Designing a minibinder for methionine sulfoxide reductase

The target is peptide-methionine (R)-S-oxide reductase from Oikopleura dioica: MLAAEFKKPKMHCVEGKRKENFRKRFSEEELRKRLSVVEYAVTQLGGTDTSGSSRYLEETRNGFYHCVVCTKPLFASTAKFRHCGWPSFDRAQNDSITETVERGQHGVKLTEASCADCGAHLGHKFKDGPTESKLRYCINGSALEFKKAEA

The starting binder has 66 residues: MKAKLEEFPNGVMVTFEAKNLKEAKEIADILLEVLKKKFTEEEYENAMLILKKQGNRYTLFLAKKQ

Structure prediction before any mutation:
């Protein structure tokens, strides 16, 4: 590993936009100890899972997807549909998601989805979904913990 | 440069201050030359790399994508 000229990975620049005085329930030190490195990067720094990497892409059991940071239930398995690359849901649990509208290049709206209780970054919402709601919550699997429903 | 380094099993994070994003990116490039030594070439080329701005505080995060 001597001074090799490695190709630099793409740098994703992110600005902190969380509600600062709202839901600060956990210290940064506690989260670093509890969360995996990818969970921390996604939920606290706004990172994005590699496409196709989520353990939940093929998850089909009945249950709920909870915020990995604060355990709030965010999505039911019945809202999940297969899209590609990331877990996708056509609706969220009531009052579980804070949405922040941003404008991307060419005036395209981009809506960030974050946990309403703790502010963890989850992913984005789009209006191109296949079901009656027309919604697609495109969510990082690293922001979620699946809990199987009791039969 | 007042840098605070923190390590994860599969990544590293450095918090530092900068006047603006341009300076922060320059500092980040310098830090990456040191931090990449903790990675193989393949790990680094495919790593998750984030620079988060919060006012004048920046967090540089570099992690293996496993």
């Amino acid at each position: 590993m001597l001074a090799a000229e490695f190709k630099k990975p793409k740098m994703h620049c992110v600005e902190g936009k969380r509600k600062e005085n709202f839901r600060k329930r956990f210290s940064e030190e506690e989260l670093r100890k509890r969360l995996s490195v990818v969970e921390y990067a996604v939920t606290q720094l706004g990172g994005t899972d590699t496409s196709g990497s989520s353990r939940y892409l093929e998850e089909t059991r009945n249950g709920f997807y909870h915020c990995v940071v604060c355990t709030k239930p965010l999505f039911a398995s019945t809202a999940k549909f297969r899209h590609c690359g990331w877990p996708s849901f056509d609706r969220a649990q009531n009052d579980s998601i804070t949405e922040t509208v941003e404008r991307g290049q060419h005036g395209v709206k981009l809506t960030e989805a974050s946990c309403a209780d703790c502010g963890a970054h989850l992913g984005h919402k789009f209006k191109d979904g296949p079901t009656e709601s027309k919604l697609r919550y495109c969510i990082n699997g690293s922001a979620l913990e699946f809990k199987k429903a009791e039969a | 440069m007042k840098a605070k380094l923190e390590e994860f099993p599969n990544g590293v994070m450095v918090t530092f201050e900068a006047k603006n994003l341009k300076e922060a990116k320059e500092i980040a490039d310098i830090l990456l030359e040191v931090l990449k030594k903790k990675f193989t070439e393949e790990e680094y080329e495919n790593a998750m790399l984030i620079l988060k701005k919060q006012g004048n505080r920046y967090t540089l995060f570099l992690a293996k994508k496993q």

The site includes the target's F6 to P9 loop, its H12 to E15 strand, and a helical surface around R32, V37, Y40, A41 and L45. All structures and binding outcomes here are computed, and none has been tested experimentally. Each variant is built on and compared with the template, the best design so far.

Binder Y44 lies against target F6 through P9, while L49 touches target P9 through M11 and makes a backbone hydrogen bond with H12. Is Y44I+L49E predicted to bind better, worse or the same? Worse, and no reliable complex emerges. Losing a broad ring or putting charge in a nonpolar contact could each be responsible.

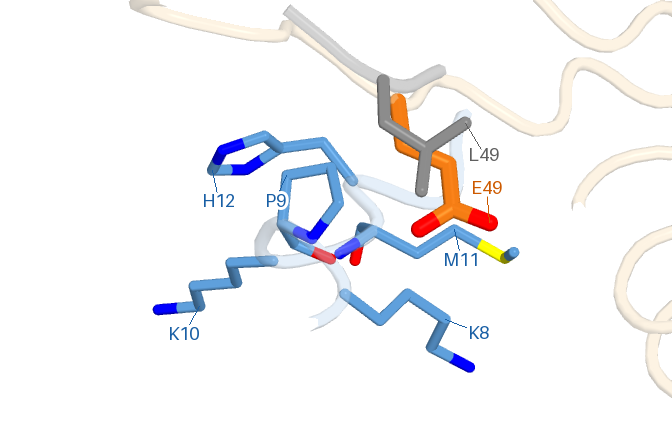
L49E, laid onto the template's pose beside target K8 through H12, with the old side chain gray, the new one orange and target residues blue. In every panel, a dashed line is a polar contact in that particular model; the description keeps to bonds found in a majority of the models.

Binder L51 touches target M11 and C13, and F61 covers target V37, A41 and L45. Is L51V+F61W worth synthesizing for tighter binding? No, it is predicted to bind worse, with its placement uncertain. Valine may reach too little, or tryptophan may crowd the helix.

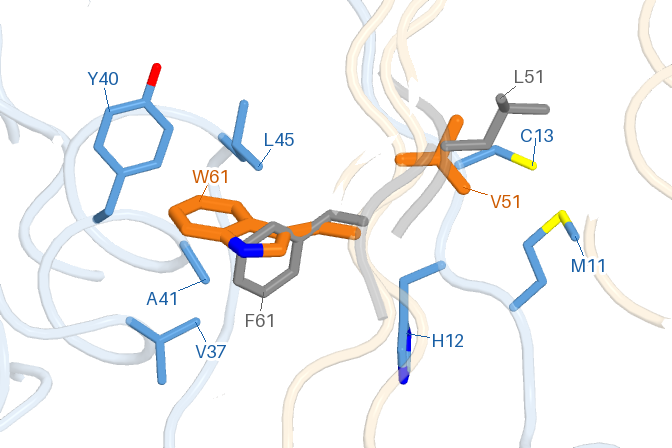
L51V+F61W, laid onto the template's pose near target M11, C13, V37, A41 and L45.

Binder F39 grazes target F6, and E45 rests against target K7. Is F39I+E45D likely to be stickier? No, the prediction is less sticky, without a dependable pose. Aspartate keeps the charge but shortens the reach, though the lost ring could matter too.

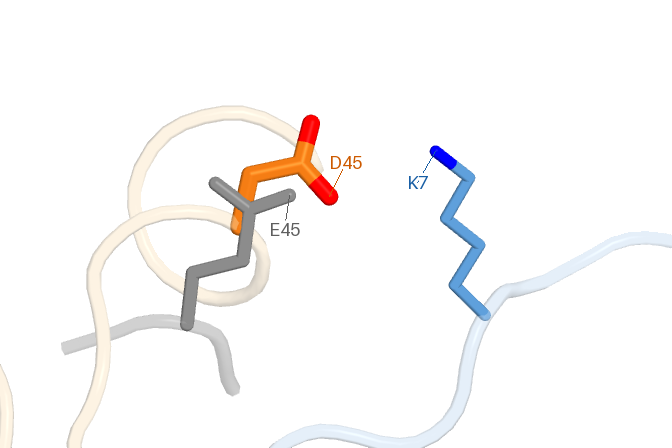
E45D beside target K7.

Return to binder Y44 on the target's loop and F61 on its helix. True or false: Y44E+F61A boosts affinity? False; predicted affinity falls, and the binder finds no convincing position. Removing two rings probably strips nonpolar cover from both surfaces.

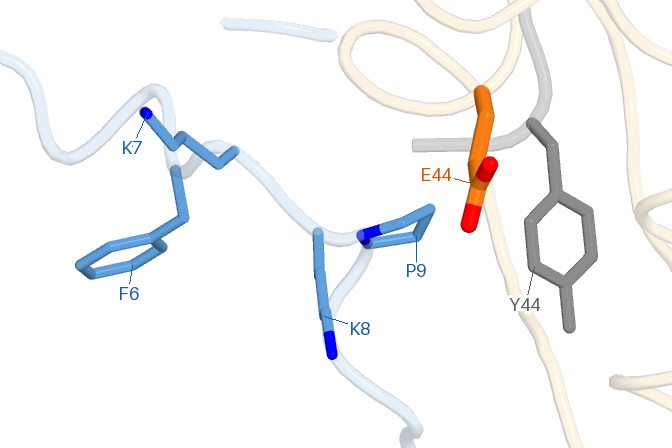
Y44E beside target F6 through P9.

Next to L51, which touches target M11 and C13, binder K52 contacts target L45 and hydrogen-bonds to the backbone of Q44. Does L51K+K52S come out better, worse or the same? Worse in the model, with no trustworthy pose. Lysine may suit the sulfur-containing pair poorly, and serine may fall short of L45.

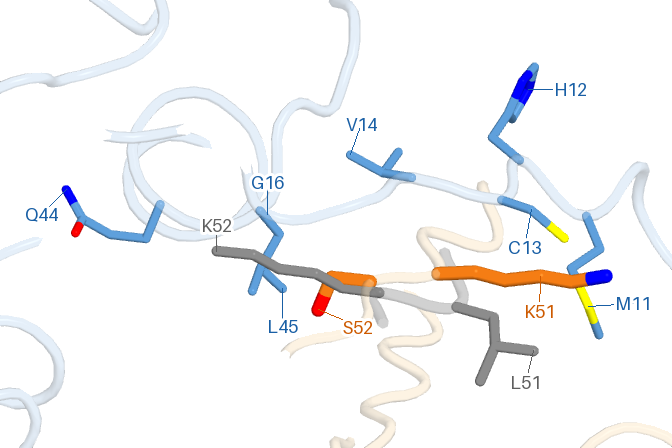
L51K+K52S, laid onto the template's pose near target M11, C13, Q44 and L45.

Consider again binder L49, on target P9 through M11, and K52, on target L45. Would L49F+K52R be worth making? No, weaker binding is expected, and the docking is uncertain. Both mutations preserve chemical character, so shape may be the problem.

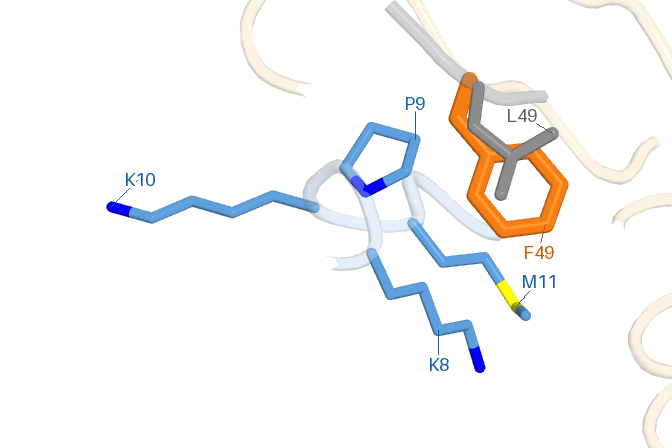
L49F beside target K8 through M11.

Binder K53 touches target E15 and makes backbone hydrogen bonds with V14 and G16; F61 sits on target V37, A41 and L45. Should K53R+F61L be stickier? Yes, the prediction improves greatly, and this becomes the template. Both positions keep their partners, while binder I50 gains target A41 and K52 gains target V14. Leucine may let the sheet settle closer while staying nonpolar, but its contribution cannot be separated from arginine's.

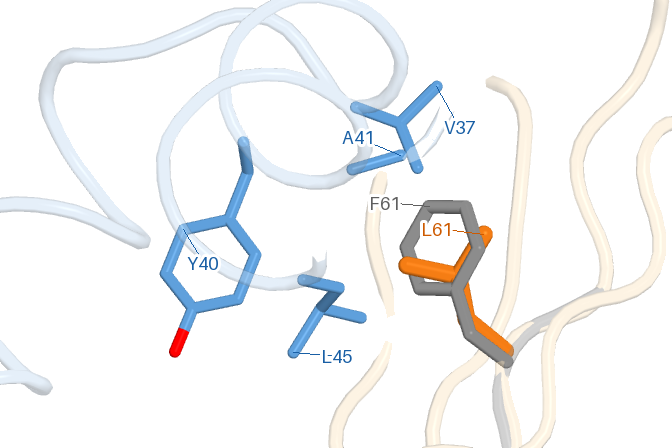
F61L beside target V37, Y40, A41 and L45.

Binder D29 forms a salt bridge with target K8, and M48 brushes target V38, A41 and T48. True or false: D29Y+M48T raises affinity? False; computed affinity drops sharply, and no credible pose remains. Tyrosine cannot supply the negative charge, a plausible cause, although threonine may contribute.

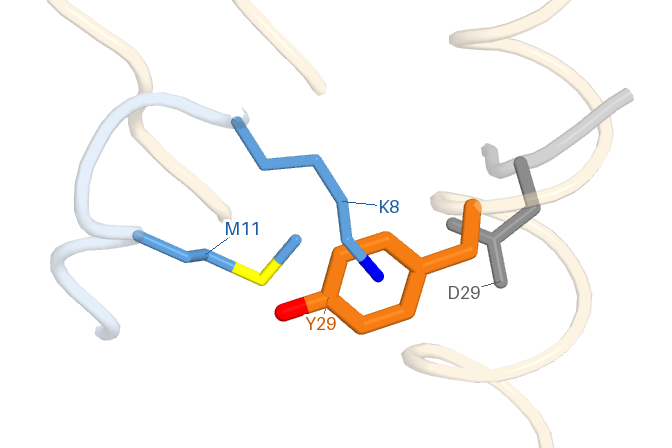
D29Y near target K8 and M11.

Binder K52 now touches target V14 and L45, and still bonds to the backbone of Q44. Is K52Y better, worse or the same? Better, by prediction, and it is carried forward. Tyrosine gives up the hydrogen bond but keeps V14 and L45 and adds target G16. Its flat ring probably covers this nonpolar patch more effectively.

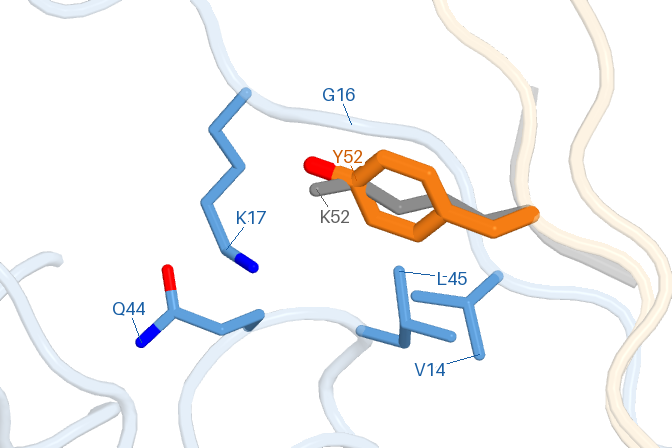
K52Y among target V14, G16, K17, Q44 and L45.

Binder E41 touches target F6, and L51 lies on target M11 and C13. Does E41M+L51W merit synthesis? No, it is predicted to bind far worse. Both keep their contacts, and methionine adds target A4. Elsewhere contacts shift: binder Y52 gains target G47, for instance, while I50 loses target A41 and M13 loses target R32. Tryptophan's bulk may displace the sheet, though neither mutation is tested alone.

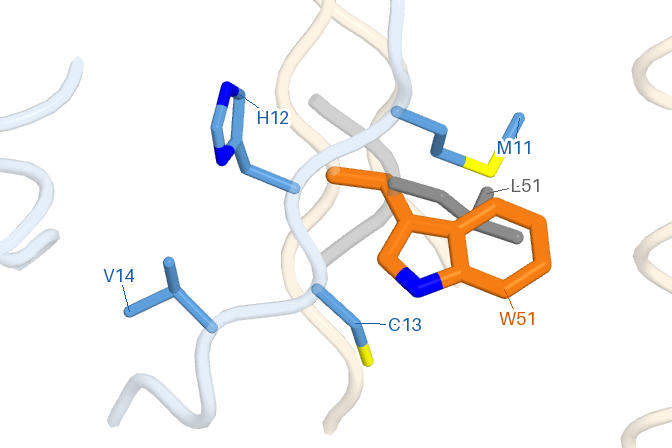
L51W beside target M11 through V14, with the old binder laid onto the new pose.

Binder F8 nestles among target R32, S36, V37 and Y40. Is F8M likely to be stickier? No, far less sticky in the model. Methionine holds only R32 and V37, and binder T59 loses target L45. This hollow apparently needs the breadth of a ring, beyond simple hydrophobicity.

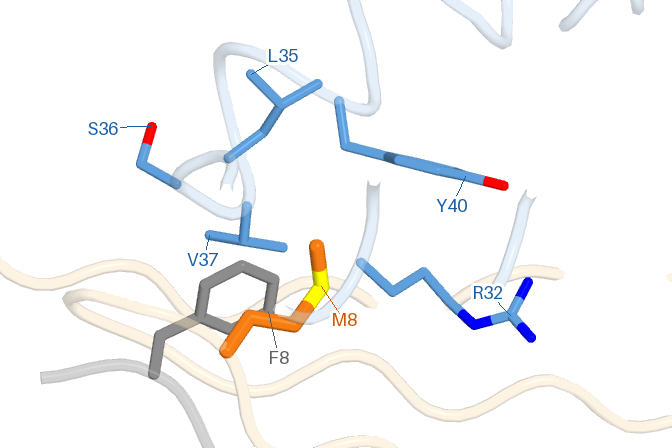
F8M among target R32, L35, S36, V37 and Y40.

Binder R57 makes a salt bridge with target E28, while L62 only skims target P9. True or false: R57F+L62F strengthens binding? False; predicted affinity falls steeply. F57 finds no lasting partner, and F62 merely grazes target P9 and V37. Despite new contacts with target M11 and F6, others with K8, S36 and L45 disappear. The missing charge pair is a likely contributor.

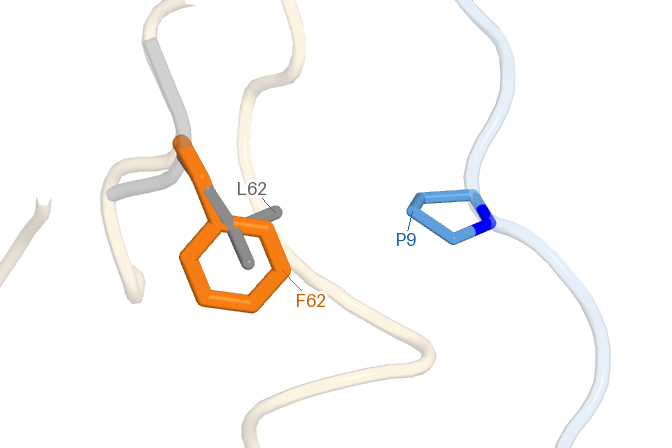
L62F near target P9.

Take that same bridge from binder R57 to target E28, together with binder A63, which touches target V37. Is R57S+A63L better, worse or the same? Much worse, the model says, and it cannot place the binder reliably. The bridge is again removed, and leucine may also overfill the space beside V37.

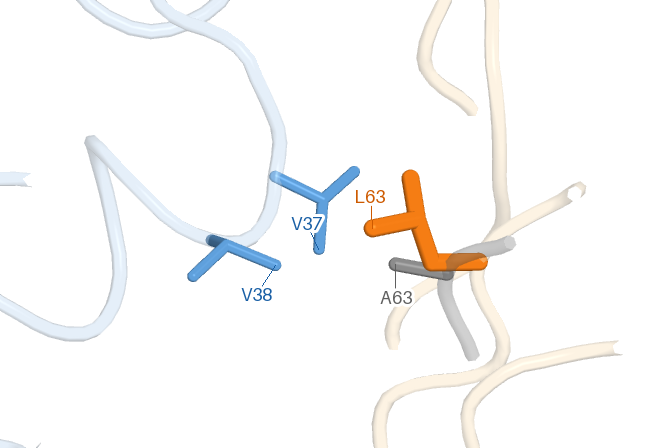
A63L beside target V37 and V38.

Binder L32 presses against target K8, and Y44 spans target F6 through P9. Is L32W+Y44W worth making for a tighter grip? No, far weaker binding is predicted, with no settled pose. Two tryptophans may be more than this loop can accommodate.

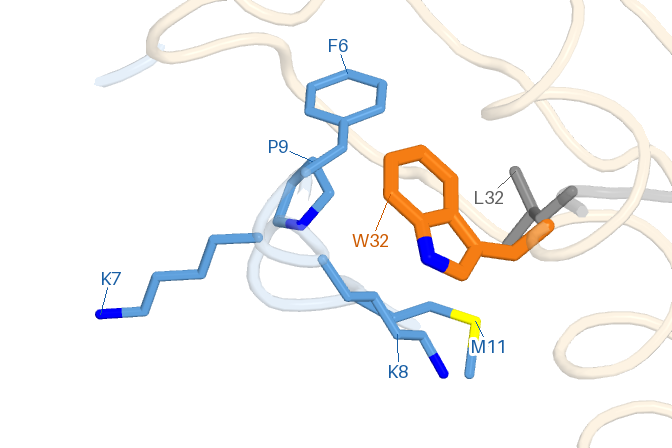
L32W beside target F6 through P9 and M11.

Binder G11 has only a glancing contact with target V37, and Y44 still spans the target's F6 to P9 loop. Would G11A+Y44F be stickier? No, it is expected to be much less sticky. Alanine meets V37, but F44 keeps only K8 and P9. Binder F8 loses target R32, S36 and Y40, and binder R57 approaches the like-charged R32. Either the added methyl or the missing hydroxyl could shift the fit.

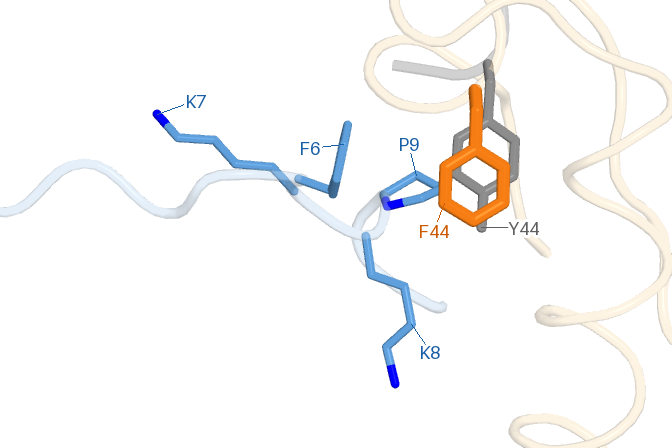
Y44F beside target F6 through P9.

Binder A47 sits in a loop, scarcely reaching target P9. True or false: A47G boosts affinity? False; predicted affinity stays about level, so the template stands. Glycine grazes P9 too, suggesting the methyl adds little. New contacts from binder Q66 to target V38 and S142 bring no clear benefit.

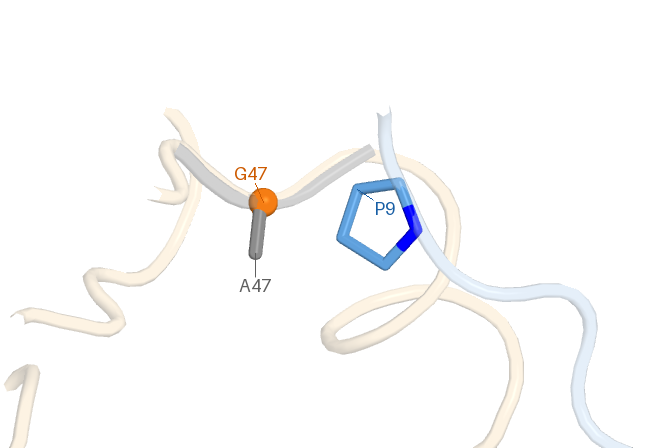
A47G near target P9.

Binder A24 has no persistent target contact, and E41 rests on target F6. Is A24G+E41Q better, worse or the same? Better, as modelled, and both mutations are kept. G24 stays off the target and Q41 remains on F6, while binder R53 gains a salt bridge with target E15 and Q66 touches target V38. A neutral amide may suit the aromatic neighbor, but the contacts do not clearly explain the gain or assign it to either mutation.

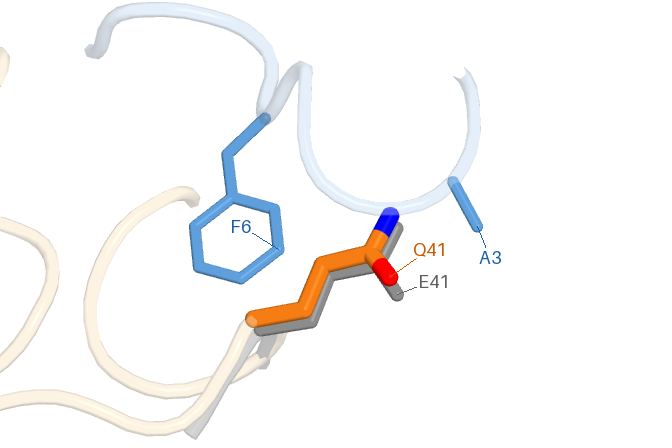
E41Q near target A3 and F6.

The best design overall carries A24G+E41Q+K52Y+K53R+L61 in place of F61. Its modelled interface is confident, and it is predicted to bind far better than the start: MKAKLEEFPNGVMVTFEAKNLKEGKEIADILLEVLKKKFTQEEYENAMLILYRQGNRYTLLLAKKQ

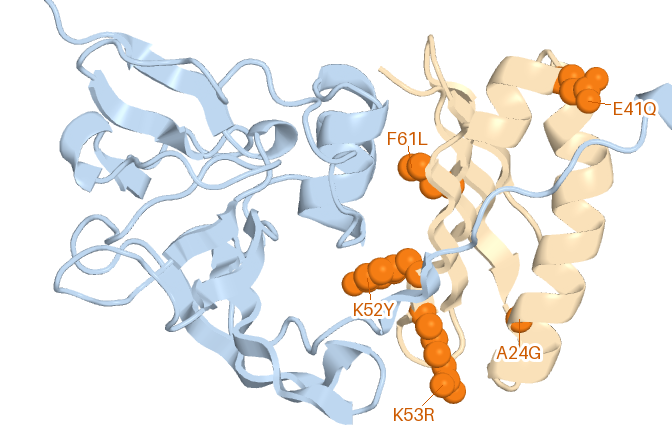
The final complex, with the target pale blue, the binder pale orange and side chains that differ from the start as orange spheres.

What, then, does this target want? The predictions favor a binder strand that pairs its backbone with target H12, V14 and G16, carrying leucines at 49 and 51 against target P9 through C13. On the helical side, they favor leucine at 61 and alanine at 63 over target V37. The most direct evidence supports two binder rings: F8 among target R32, S36, V37 and Y40, and Y52 over target V14, G16 and L45.

Around the target's F6 to P9 loop, the preferred design has Y44, L32 and a neutral Q41. It also matches charges, pairing binder E6, D29, R53 and R57 with target R32, K8, E15 and E28, respectively.

The predictions argue against removing the bridges at 29 and 57, putting charge at 44, 49 or 51, or crowding established contacts with tryptophan. Those warnings come from paired mutations, so the blame at any one position remains an inference.